Scientist: The target is a type II bacterial toxin-antitoxin system ParE-like toxin domain-containing protein, with this sequence: MSEEQNEKKIEVYQTRRFAKALDKLSEALQAIVEDEIDTIVANPTIGEQKRGDLSFLRVHKFQLNNRLTLLGYSWVEDKLELYLLSVGPHENFYQQQKQHRKADLTLIG

The starting antibody Fv, numbered sequentially along each chain, is: VH: QVQLQQSGAELVRPGTSVKISCKASGYTFTDFTIGWVKQRPGHGLEWIGDIKAKNGATNYNEKFKGKATLTADTSSSTAYMQLSSLTSEDSAVYFCATDGTTPNYWGQGTTLTVSS VL: DIQMTQSSSSFSVSLGDRTTITCKASEDVGRGLAWFQQKPGNAPRLLISGTKYKQTGVPSRFSGSGSGKDYTLSITSLQTEDVATYYCQQHKTTPPTFGGGTKLEIK

Predicted starting complex, target first:
Amino acid sequence: MSEEQNEKKIEVYQTRRFAKALDKLSEALQAIVEDEIDTIVANPTIGEQKRGDLSFLRVHKFQLNNRLTLLGYSWVEDKLELYLLSVGPHENFYQQQKQHRKADLTLIG
Amino acid sequence: QVQLQQSGAELVRPGTSVKISCKASGYTFTDFTIGWVKQRPGHGLEWIGDIKAKNGATNYNEKFKGKATLTADTSSSTAYMQLSSLTSEDSAVYFCATDGTTPNYWGQGTTLTVSS
Amino acid sequence: DIQMTQSSSSFSVSLGDRTTITCKASEDVGRGLAWFQQKPGNAPRLLISGTKYKQTGVPSRFSGSGSGKDYTLSITSLQTEDVATYYCQQHKTTPPTFGGGTKLEIK
Repeated sequence: MSEEQNEKKIEVYQTRRFAKALDKLSEALQAIVEDEIDTIVANPTIGEQKRGDLSFLRVHKFQLNNRLTLLGYSWVEDKLELYLLSVGPHENFYQQQKQHRKADLTLIG
Repeated sequence: QVQLQQSGAELVRPGTSVKISCKASGYTFTDFTIGWVKQRPGHGLEWIGDIKAKNGATNYNEKFKGKATLTADTSSSTAYMQLSSLTSEDSAVYFCATDGTTPNYWGQGTTLTVSS
Repeated sequence: DIQMTQSSSSFSVSLGDRTTITCKASEDVGRGLAWFQQKPGNAPRLLISGTKYKQTGVPSRFSGSGSGKDYTLSITSLQTEDVATYYCQQHKTTPPTFGGGTKLEIK
């Protein structure tokens, strides 16, 4: 099949830690996170791109249960691939992403 | 890289007990919940229970309460499942996996044969 | 316990064709639906959780959809390496429960 026969589609992937974090939320809170994922899919550059060791990372901020929550992802524009990496509170968020950097880069390619 | 290495196949007699091990490497053991799954030919997959590596808290499928006992040793990064009062119905392949109720990274499986 | 039913135990499908595997829950499982692939002699492999979110490394031809009680796994442009048994699993309610599996074969 040529690329011209398929609709332009963003492929959405998740890491294990993203899936685990989402599974811990109530169904109502999961729905909120999924709405924010839809927002990112509609505009993959909406999250602030980080610098240096975390330049692969974009961060989308939103309120979840009245708490500032960060969704970390990578957008690979030339492949139309979105990688959901992490979601959680601001506390220690960036340190955790640094700890996962090598594994995440391997997954994203 | 996450890896779960299970102990080897077991051939045991009815009425005895067996303890299957699941050693974790390539991740921080205390961050995870280790789940256990039974697979018999023709019976698909059954969730047995899980254990939080951090504090040893367990959650069991009621069907396996009294049959299975889950423990974890953080110093060796190893989870264990003991099966007691074995019968032929316990003959199966047993898997350990990360992430408890939604298994993600799986061990290679341990075949248990209970034979008279 | 929530019963998970995969009505077809096997499918035969031509290479390159699209196929769908269905899974029905006895009650609403919401977003708590996962799909696993298992090849003979191997442990199951998680493909999708949260109904539609693929694990990294899962080929783009796999997708999941559904809501309420009715869920599907779709494979477009079937490949030889897709020959396996596919299980759905709900994890909204303890104990998590699996469907009976659907074996996918090549014509």

Colleague: All the structures and binding effects here are computed predictions rather than laboratory measurements.

Scientist: Is the heavy-chain N104H variant likely to gain or lose affinity for the target?

Colleague: It is predicted to gain, and the mutation is kept. This CDR-H3 residue rests against target R16 both before and after, while light-chain T56 loses contact with target L107. A histidine ring may offer arginine a broader surface, but the contacts don't establish the cause.

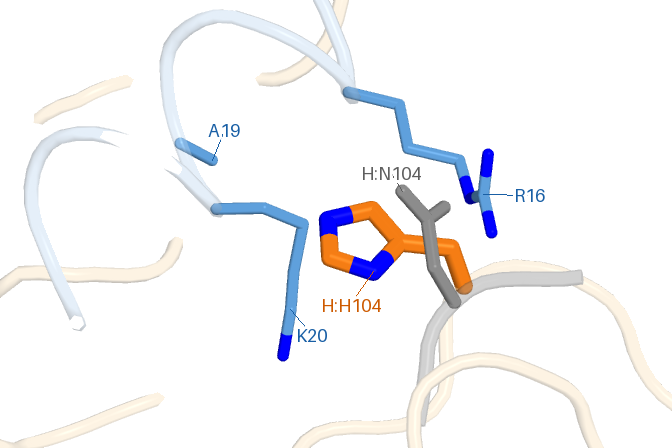
Heavy-chain N104H near target R16, A19 and K20, with the old side chain gray, the new one orange and target residues blue. Only one of the repeated predictions is pictured each time, with dashes for its possible hydrogen bonds; the description keeps to bonds found in a majority of the models.

Scientist: In what direction, if any, would light-chain K54Q move binding?

Colleague: Sharply downward, by prediction. K54, in CDR-L2, forms a salt bridge with target E11, lies against Y13 and makes a backbone-to-backbone hydrogen bond with Q14. With glutamine, the complex cannot be modelled reliably. Glutamine is polar but neutral, so the missing charge is a plausible cause.

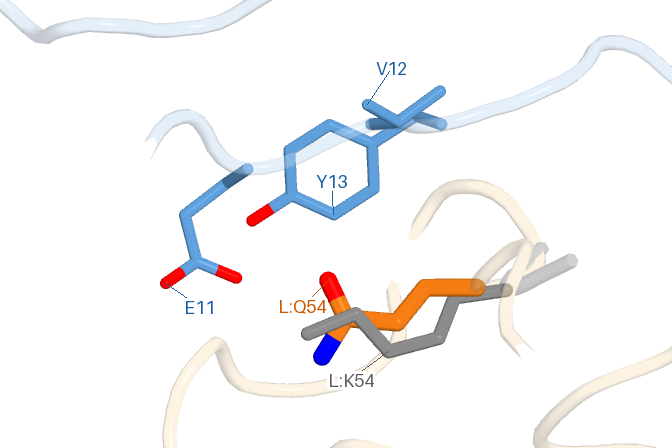
Light-chain K54Q with target E11, V12 and Y13.

Scientist: How does light-chain Y53S change affinity?

Colleague: It is predicted to lower it greatly. This CDR-L2 tyrosine nestles against target Q14, E34, I37 and L84, with a backbone hydrogen bond to Q14. Serine yields no dependable binding arrangement, probably because it is too small to cover that partly hydrophobic patch.

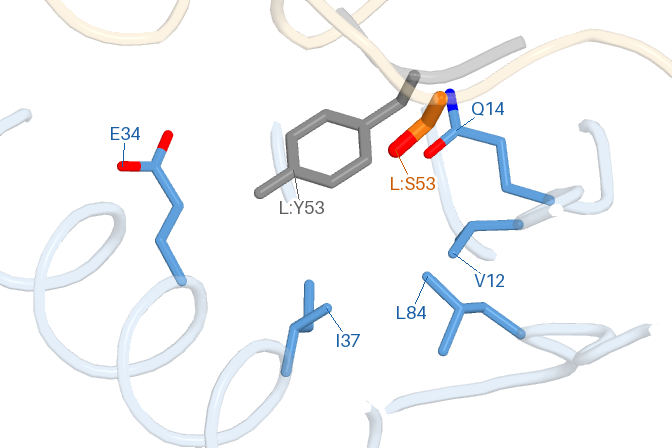
Light-chain Y53S with target V12, Q14, E34, I37 and L84.

Scientist: Is light-chain Y53T an upgrade or a downgrade?

Colleague: A large predicted downgrade, again with the antibody's placement uncertain. Threonine has a hydroxyl and a methyl group, but cannot span the same patch. Together with serine, it suggests that the ring's bulk matters and a hydroxyl alone won't do.

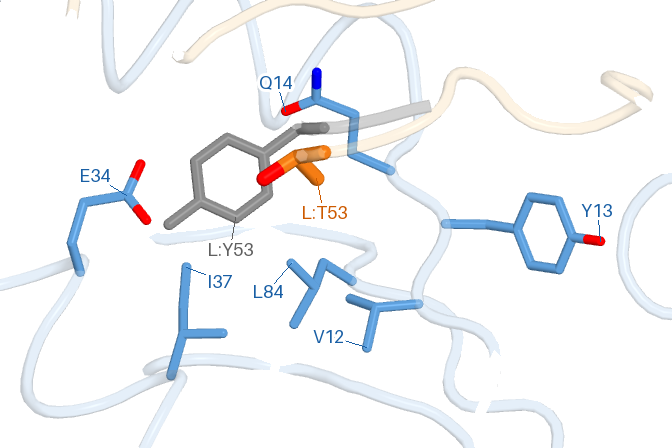
Light-chain Y53T with target Q14, E34, I37 and L84.

Scientist: Where does light-chain H91Y land relative to the best design so far?

Colleague: Above it in predicted binding, so it joins heavy-chain N104H. Both the old and new CDR-L3 side chains only graze target D23, while light-chain T56 gains contact with target T15 and L107. The benefit may be indirect, since little changes at the mutated site.

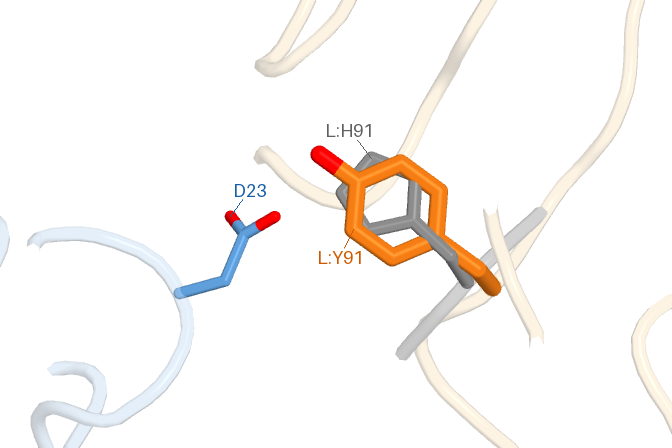
Light-chain H91Y with target D23.

Scientist: Should light-chain K54Y gain or lose affinity?

Colleague: It is expected to lose a great deal. Tyrosine keeps the contact with target Y13 and the backbone bond to Q14, and adds one to V12, but the E11 salt bridge becomes a hydrogen bond. Light-chain Q55 and T56 also lose their hydrogen bonds to target Q14, and T56 leaves T15. The new contacts apparently cannot make up for the lost charge and disturbed neighbours.

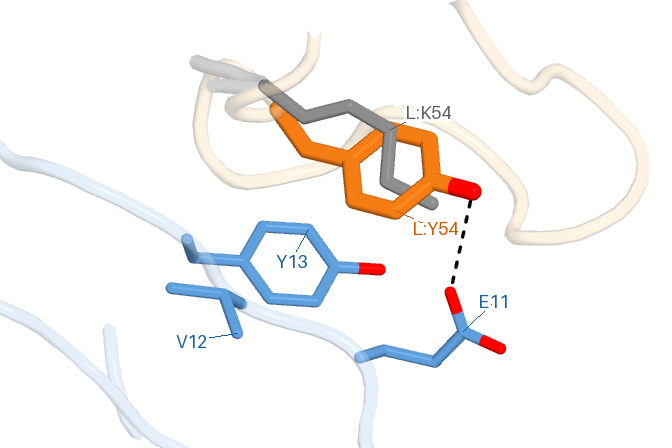
Light-chain K54Y with target E11, V12 and Y13.

Scientist: Which way, if any, would light-chain R31W move binding?

Colleague: Far downward in the prediction. R31, in CDR-L1, lies along a target helix, hydrogen-bonding to Q30 and forming a salt bridge with E34. Tryptophan touches both and reaches L22, but makes neither polar link, and light-chain Y53 loses contact with target E34. Hydrophobic bulk seems a poor exchange for charge here.

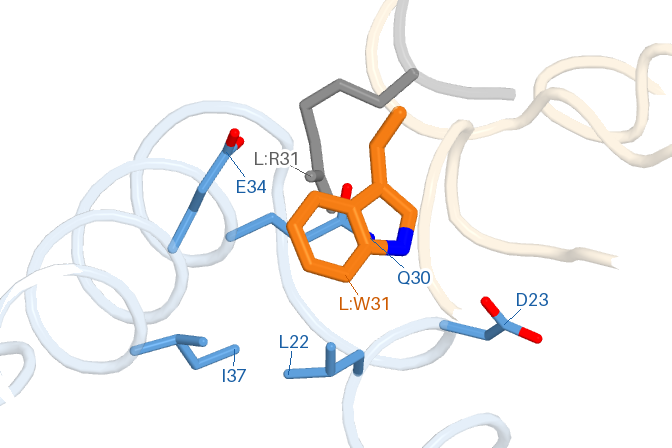
Light-chain R31W with target L22, Q30 and E34.

Scientist: What does light-chain T56G do to affinity?

Colleague: It probably leaves it about unchanged in the model, and T56 stays. This CDR-L2 threonine contacts target T15, Y83 and L107 and shares a backbone hydrogen bond with Q14. Glycine merely brushes Y13, Q14 and L107, but light-chain K54 gains a backbone bond to target V12. That may compensate, or the threonine may contribute little.

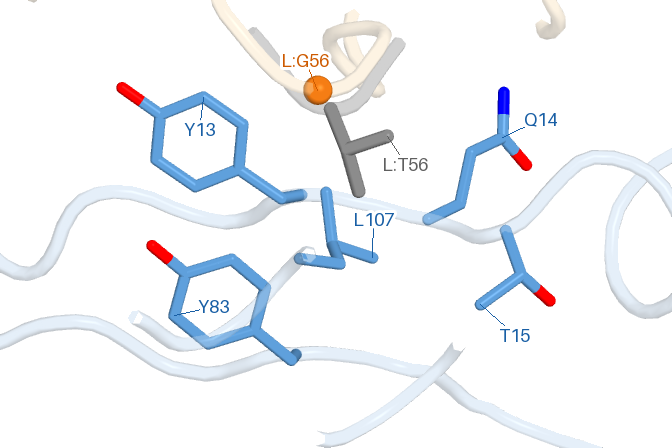
Light-chain T56G with target Y13, Q14, T15, Y83 and L107.

Scientist: For binding, is light-chain R31E an upgrade or a downgrade?

Colleague: A severe downgrade, as computed. The contacts with target Q30 disappear, and a negative charge now sits beside target E34. Attraction has presumably turned into repulsion.

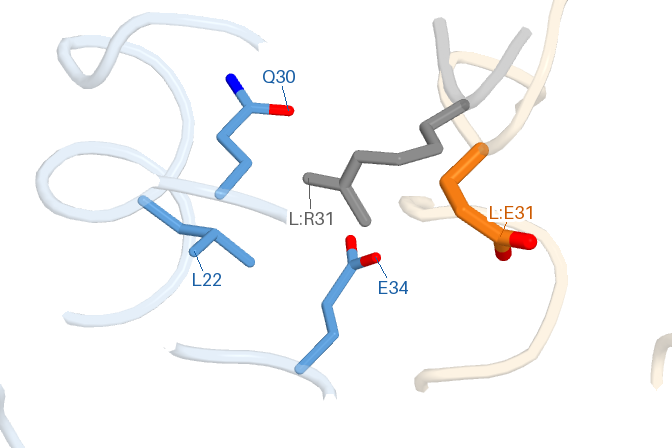
Light-chain R31E with target L22, Q30 and E34.

Scientist: Where does light-chain R31A fall against the best design so far?

Colleague: Below it in predicted binding, though less so than with glutamate or tryptophan. Alanine scarcely reaches target Q30 and E34. It gives up arginine's polar links but adds neither bulk nor a repelling charge, which may explain the milder loss.

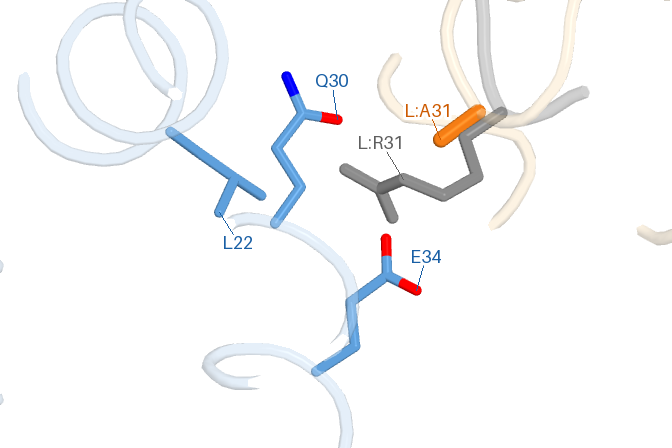
Light-chain R31A with target L22, Q30 and E34.

Scientist: Is light-chain T51I likely to gain or lose affinity?

Colleague: Likely neither; predicted affinity holds, and T51 stays. Although the position is in CDR-L2, neither side chain makes lasting contact with the target, so the extra hydrophobic surface seems to have nothing to meet.

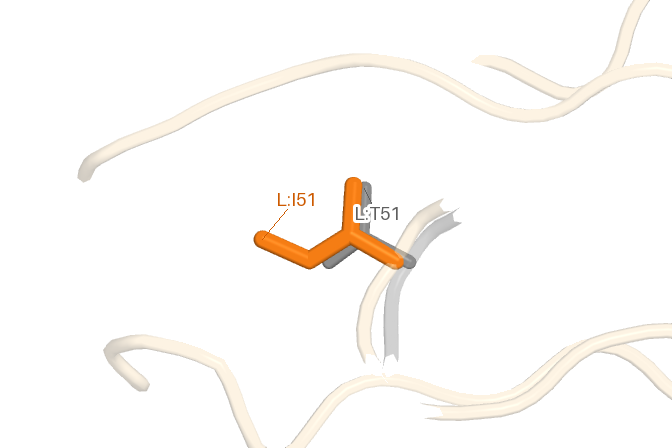
Light-chain T51I, with no target residue near enough to be drawn.

Scientist: In what direction would heavy-chain D99N move binding, if at all?

Colleague: Steeply downward, according to the prediction. D99, in CDR-H3, forms salt bridges with R16 and K20 on a target helix. Asparagine leaves the binding geometry unresolved. Because it is nearly the same shape as aspartate, the result points to the negative charge.

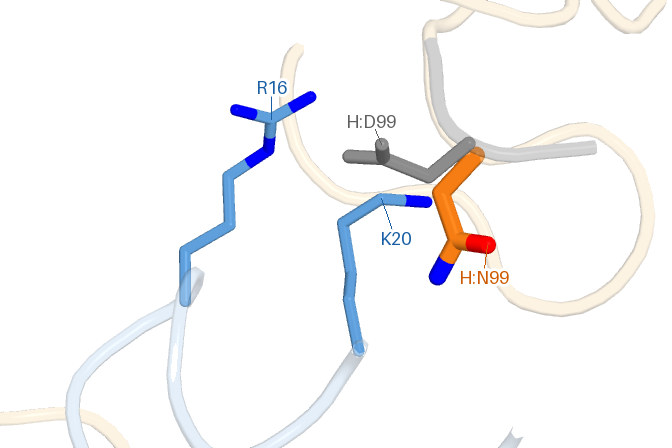
Heavy-chain D99N laid onto the earlier design's pose, with target R16 and K20.

Scientist: How does heavy-chain D99T affect affinity?

Colleague: It is expected to lower it greatly, and no trustworthy model of the complex emerges. Threonine can hydrogen-bond but cannot form salt bridges with target R16 and K20, which again suggests that this basic patch needs an acidic partner.

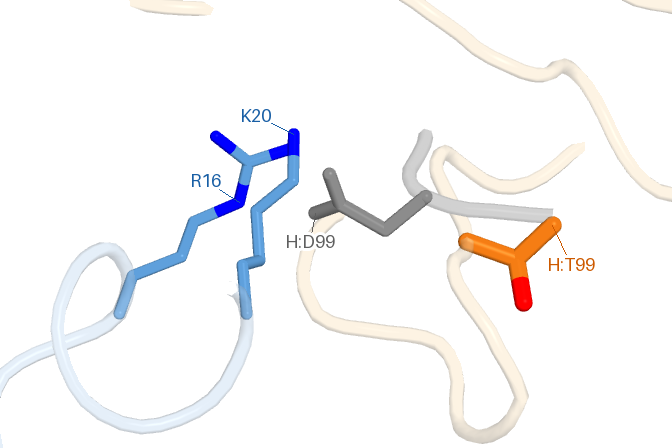
Heavy-chain D99T with target R16 and K20.

Scientist: Would light-chain K54W be an upgrade or a downgrade?

Colleague: A major predicted downgrade, with no convincing placement on the target. A large ring might seem suited to target Y13, but like glutamine and tyrosine, tryptophan has no positive charge to offer E11.

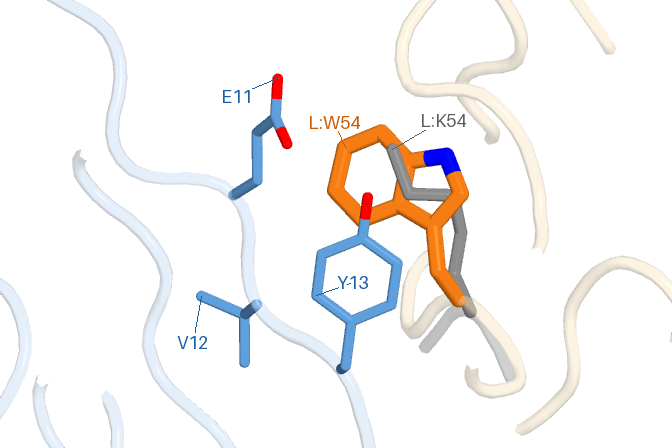
Light-chain K54W with target E11, V12 and Y13.

Scientist: Where does light-chain R31Y land relative to the best design so far?

Colleague: Below it in the prediction, though not as far as tryptophan. Tyrosine lies against target Q30, A31 and E34 without the hydrogen bond or salt bridge, and light-chain T56 loses target T15. Covering this helix seems insufficient without arginine's polar links.

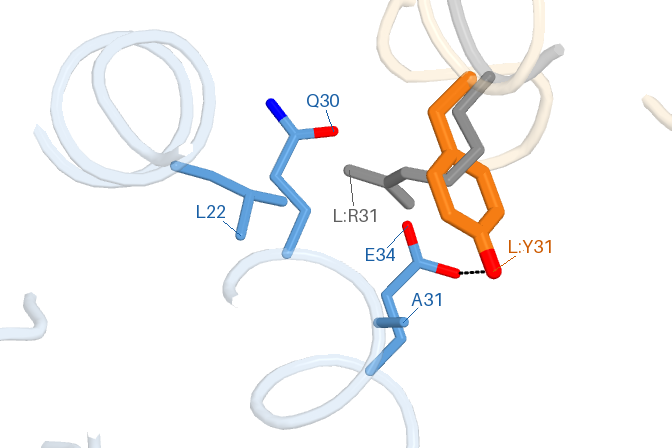
Light-chain R31Y with target L22, Q30, A31 and E34.

Scientist: Do you expect heavy-chain P103E to gain or lose affinity?

Colleague: It is predicted to gain, and it is carried forward with the two earlier mutations. The CDR-H3 proline has no persistent target contact, and glutamate only skims target R16 and L107, but the antibody shifts position. Heavy-chain T101 now hydrogen-bonds to target R17 and H100, including a backbone-to-backbone bond with R17. In exchange, heavy-chain D99 loses its salt bridge to target K20, heavy-chain Y105 leaves target R16, and light-chain Y53 leaves target L84. Removing proline may free the loop, and an acid may suit the basic surface nearby.

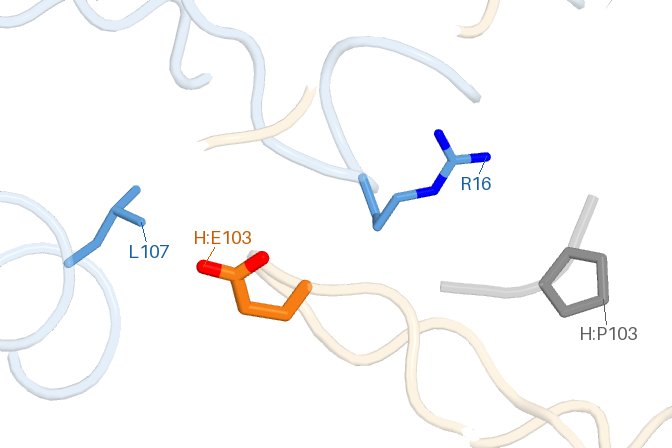
Heavy-chain P103E with target R16 and L107, the old binder laid onto the new pose.

Scientist: On this new background, which way would light-chain K54Y move binding?

Colleague: Far downward again, as modelled. Tyrosine contacts target E11, V12 and Y13 and has backbone bonds to V12 and Q14, but once more trades the E11 salt bridge for a hydrogen bond. Light-chain R31 moves from target E27 and A31 to L22 and a salt bridge with D23. Light-chain Y53 gains target V12, and light-chain D28 moves away from the like-charged target E27. Even with those apparent benefits, the lysine's charge seems hard to replace.

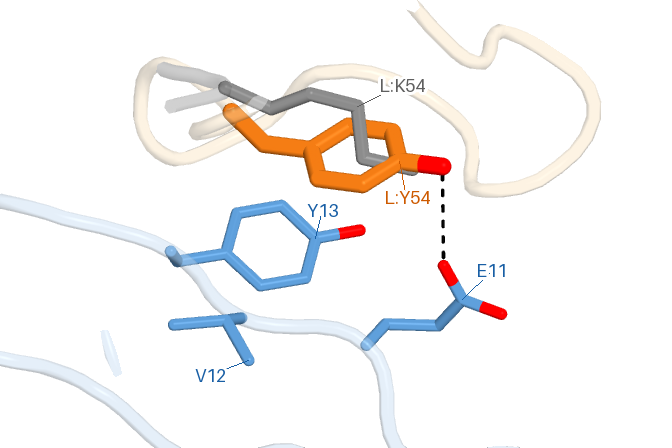
Light-chain K54Y with target E11, V12 and Y13.

Scientist: How does heavy-chain E103L change affinity?

Colleague: It is predicted to lower it greatly. Leucine loses glutamate's faint contacts with target R16 and L107, and the antibody shifts again. Heavy-chain T101 loses its hydrogen bonds to target R17 and H100. Heavy-chain D99 and Y105 recover their links to target K20 and R16 respectively, and light-chain V58 gains a backbone hydrogen bond to target Y13. So removing proline is apparently not enough: glutamate's charge or polarity probably favors the arrangement that engages T101.

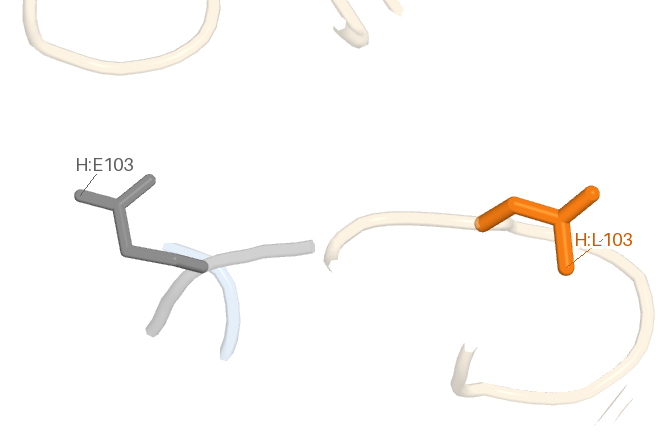
Heavy-chain E103L, with the old binder laid onto the new pose and no target residue near enough to be drawn.

Scientist: Which design is best overall?

Colleague: The one with heavy-chain P103E and N104H plus light-chain H91Y. It is predicted to bind far better than the start, and its interface is modelled with confidence. Its sequence is: VH: QVQLQQSGAELVRPGTSVKISCKASGYTFTDFTIGWVKQRPGHGLEWIGDIKAKNGATNYNEKFKGKATLTADTSSSTAYMQLSSLTSEDSAVYFCATDGTTEHYWGQGTTLTVSS VL: DIQMTQSSSSFSVSLGDRTTITCKASEDVGRGLAWFQQKPGNAPRLLISGTKYKQTGVPSRFSGSGSGKDYTLSITSLQTEDVATYYCQQYKTTPPTFGGGTKLEIK

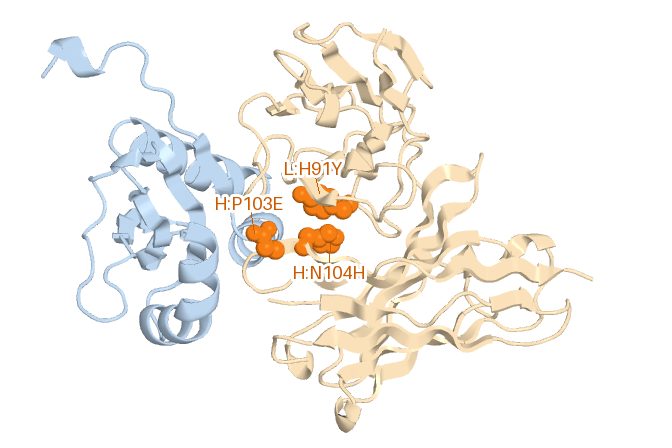
The whole final complex, with the target pale blue, the binder pale orange and side chains that differ from the start as orange spheres.

Scientist: What does this target want from a binder?

Colleague: The predictions favor matched charges alongside an aromatic anchor. They call for lysine at light-chain 54 facing target E11, arginine at light-chain 31 facing target E34, and aspartate at heavy-chain 99 facing target R16. Light-chain Y53 supplies the ring that covers target Q14, L22, E34 and I37 in the final model.

In heavy-chain CDR-H3, they favor histidine at 104 against target R16 and glutamate at 103, which accompanies T101's bonds to target R17 and H100. Tyrosine is favored at light-chain 91, where it hydrogen-bonds to target D23 in the final model. Light-chain 51 and 56 each tolerate the substitution tried.

The changes to avoid are neutralizing or reversing the paired charges, even in return for a large ring, shrinking light-chain Y53, and putting a hydrophobic residue such as leucine at heavy-chain 103.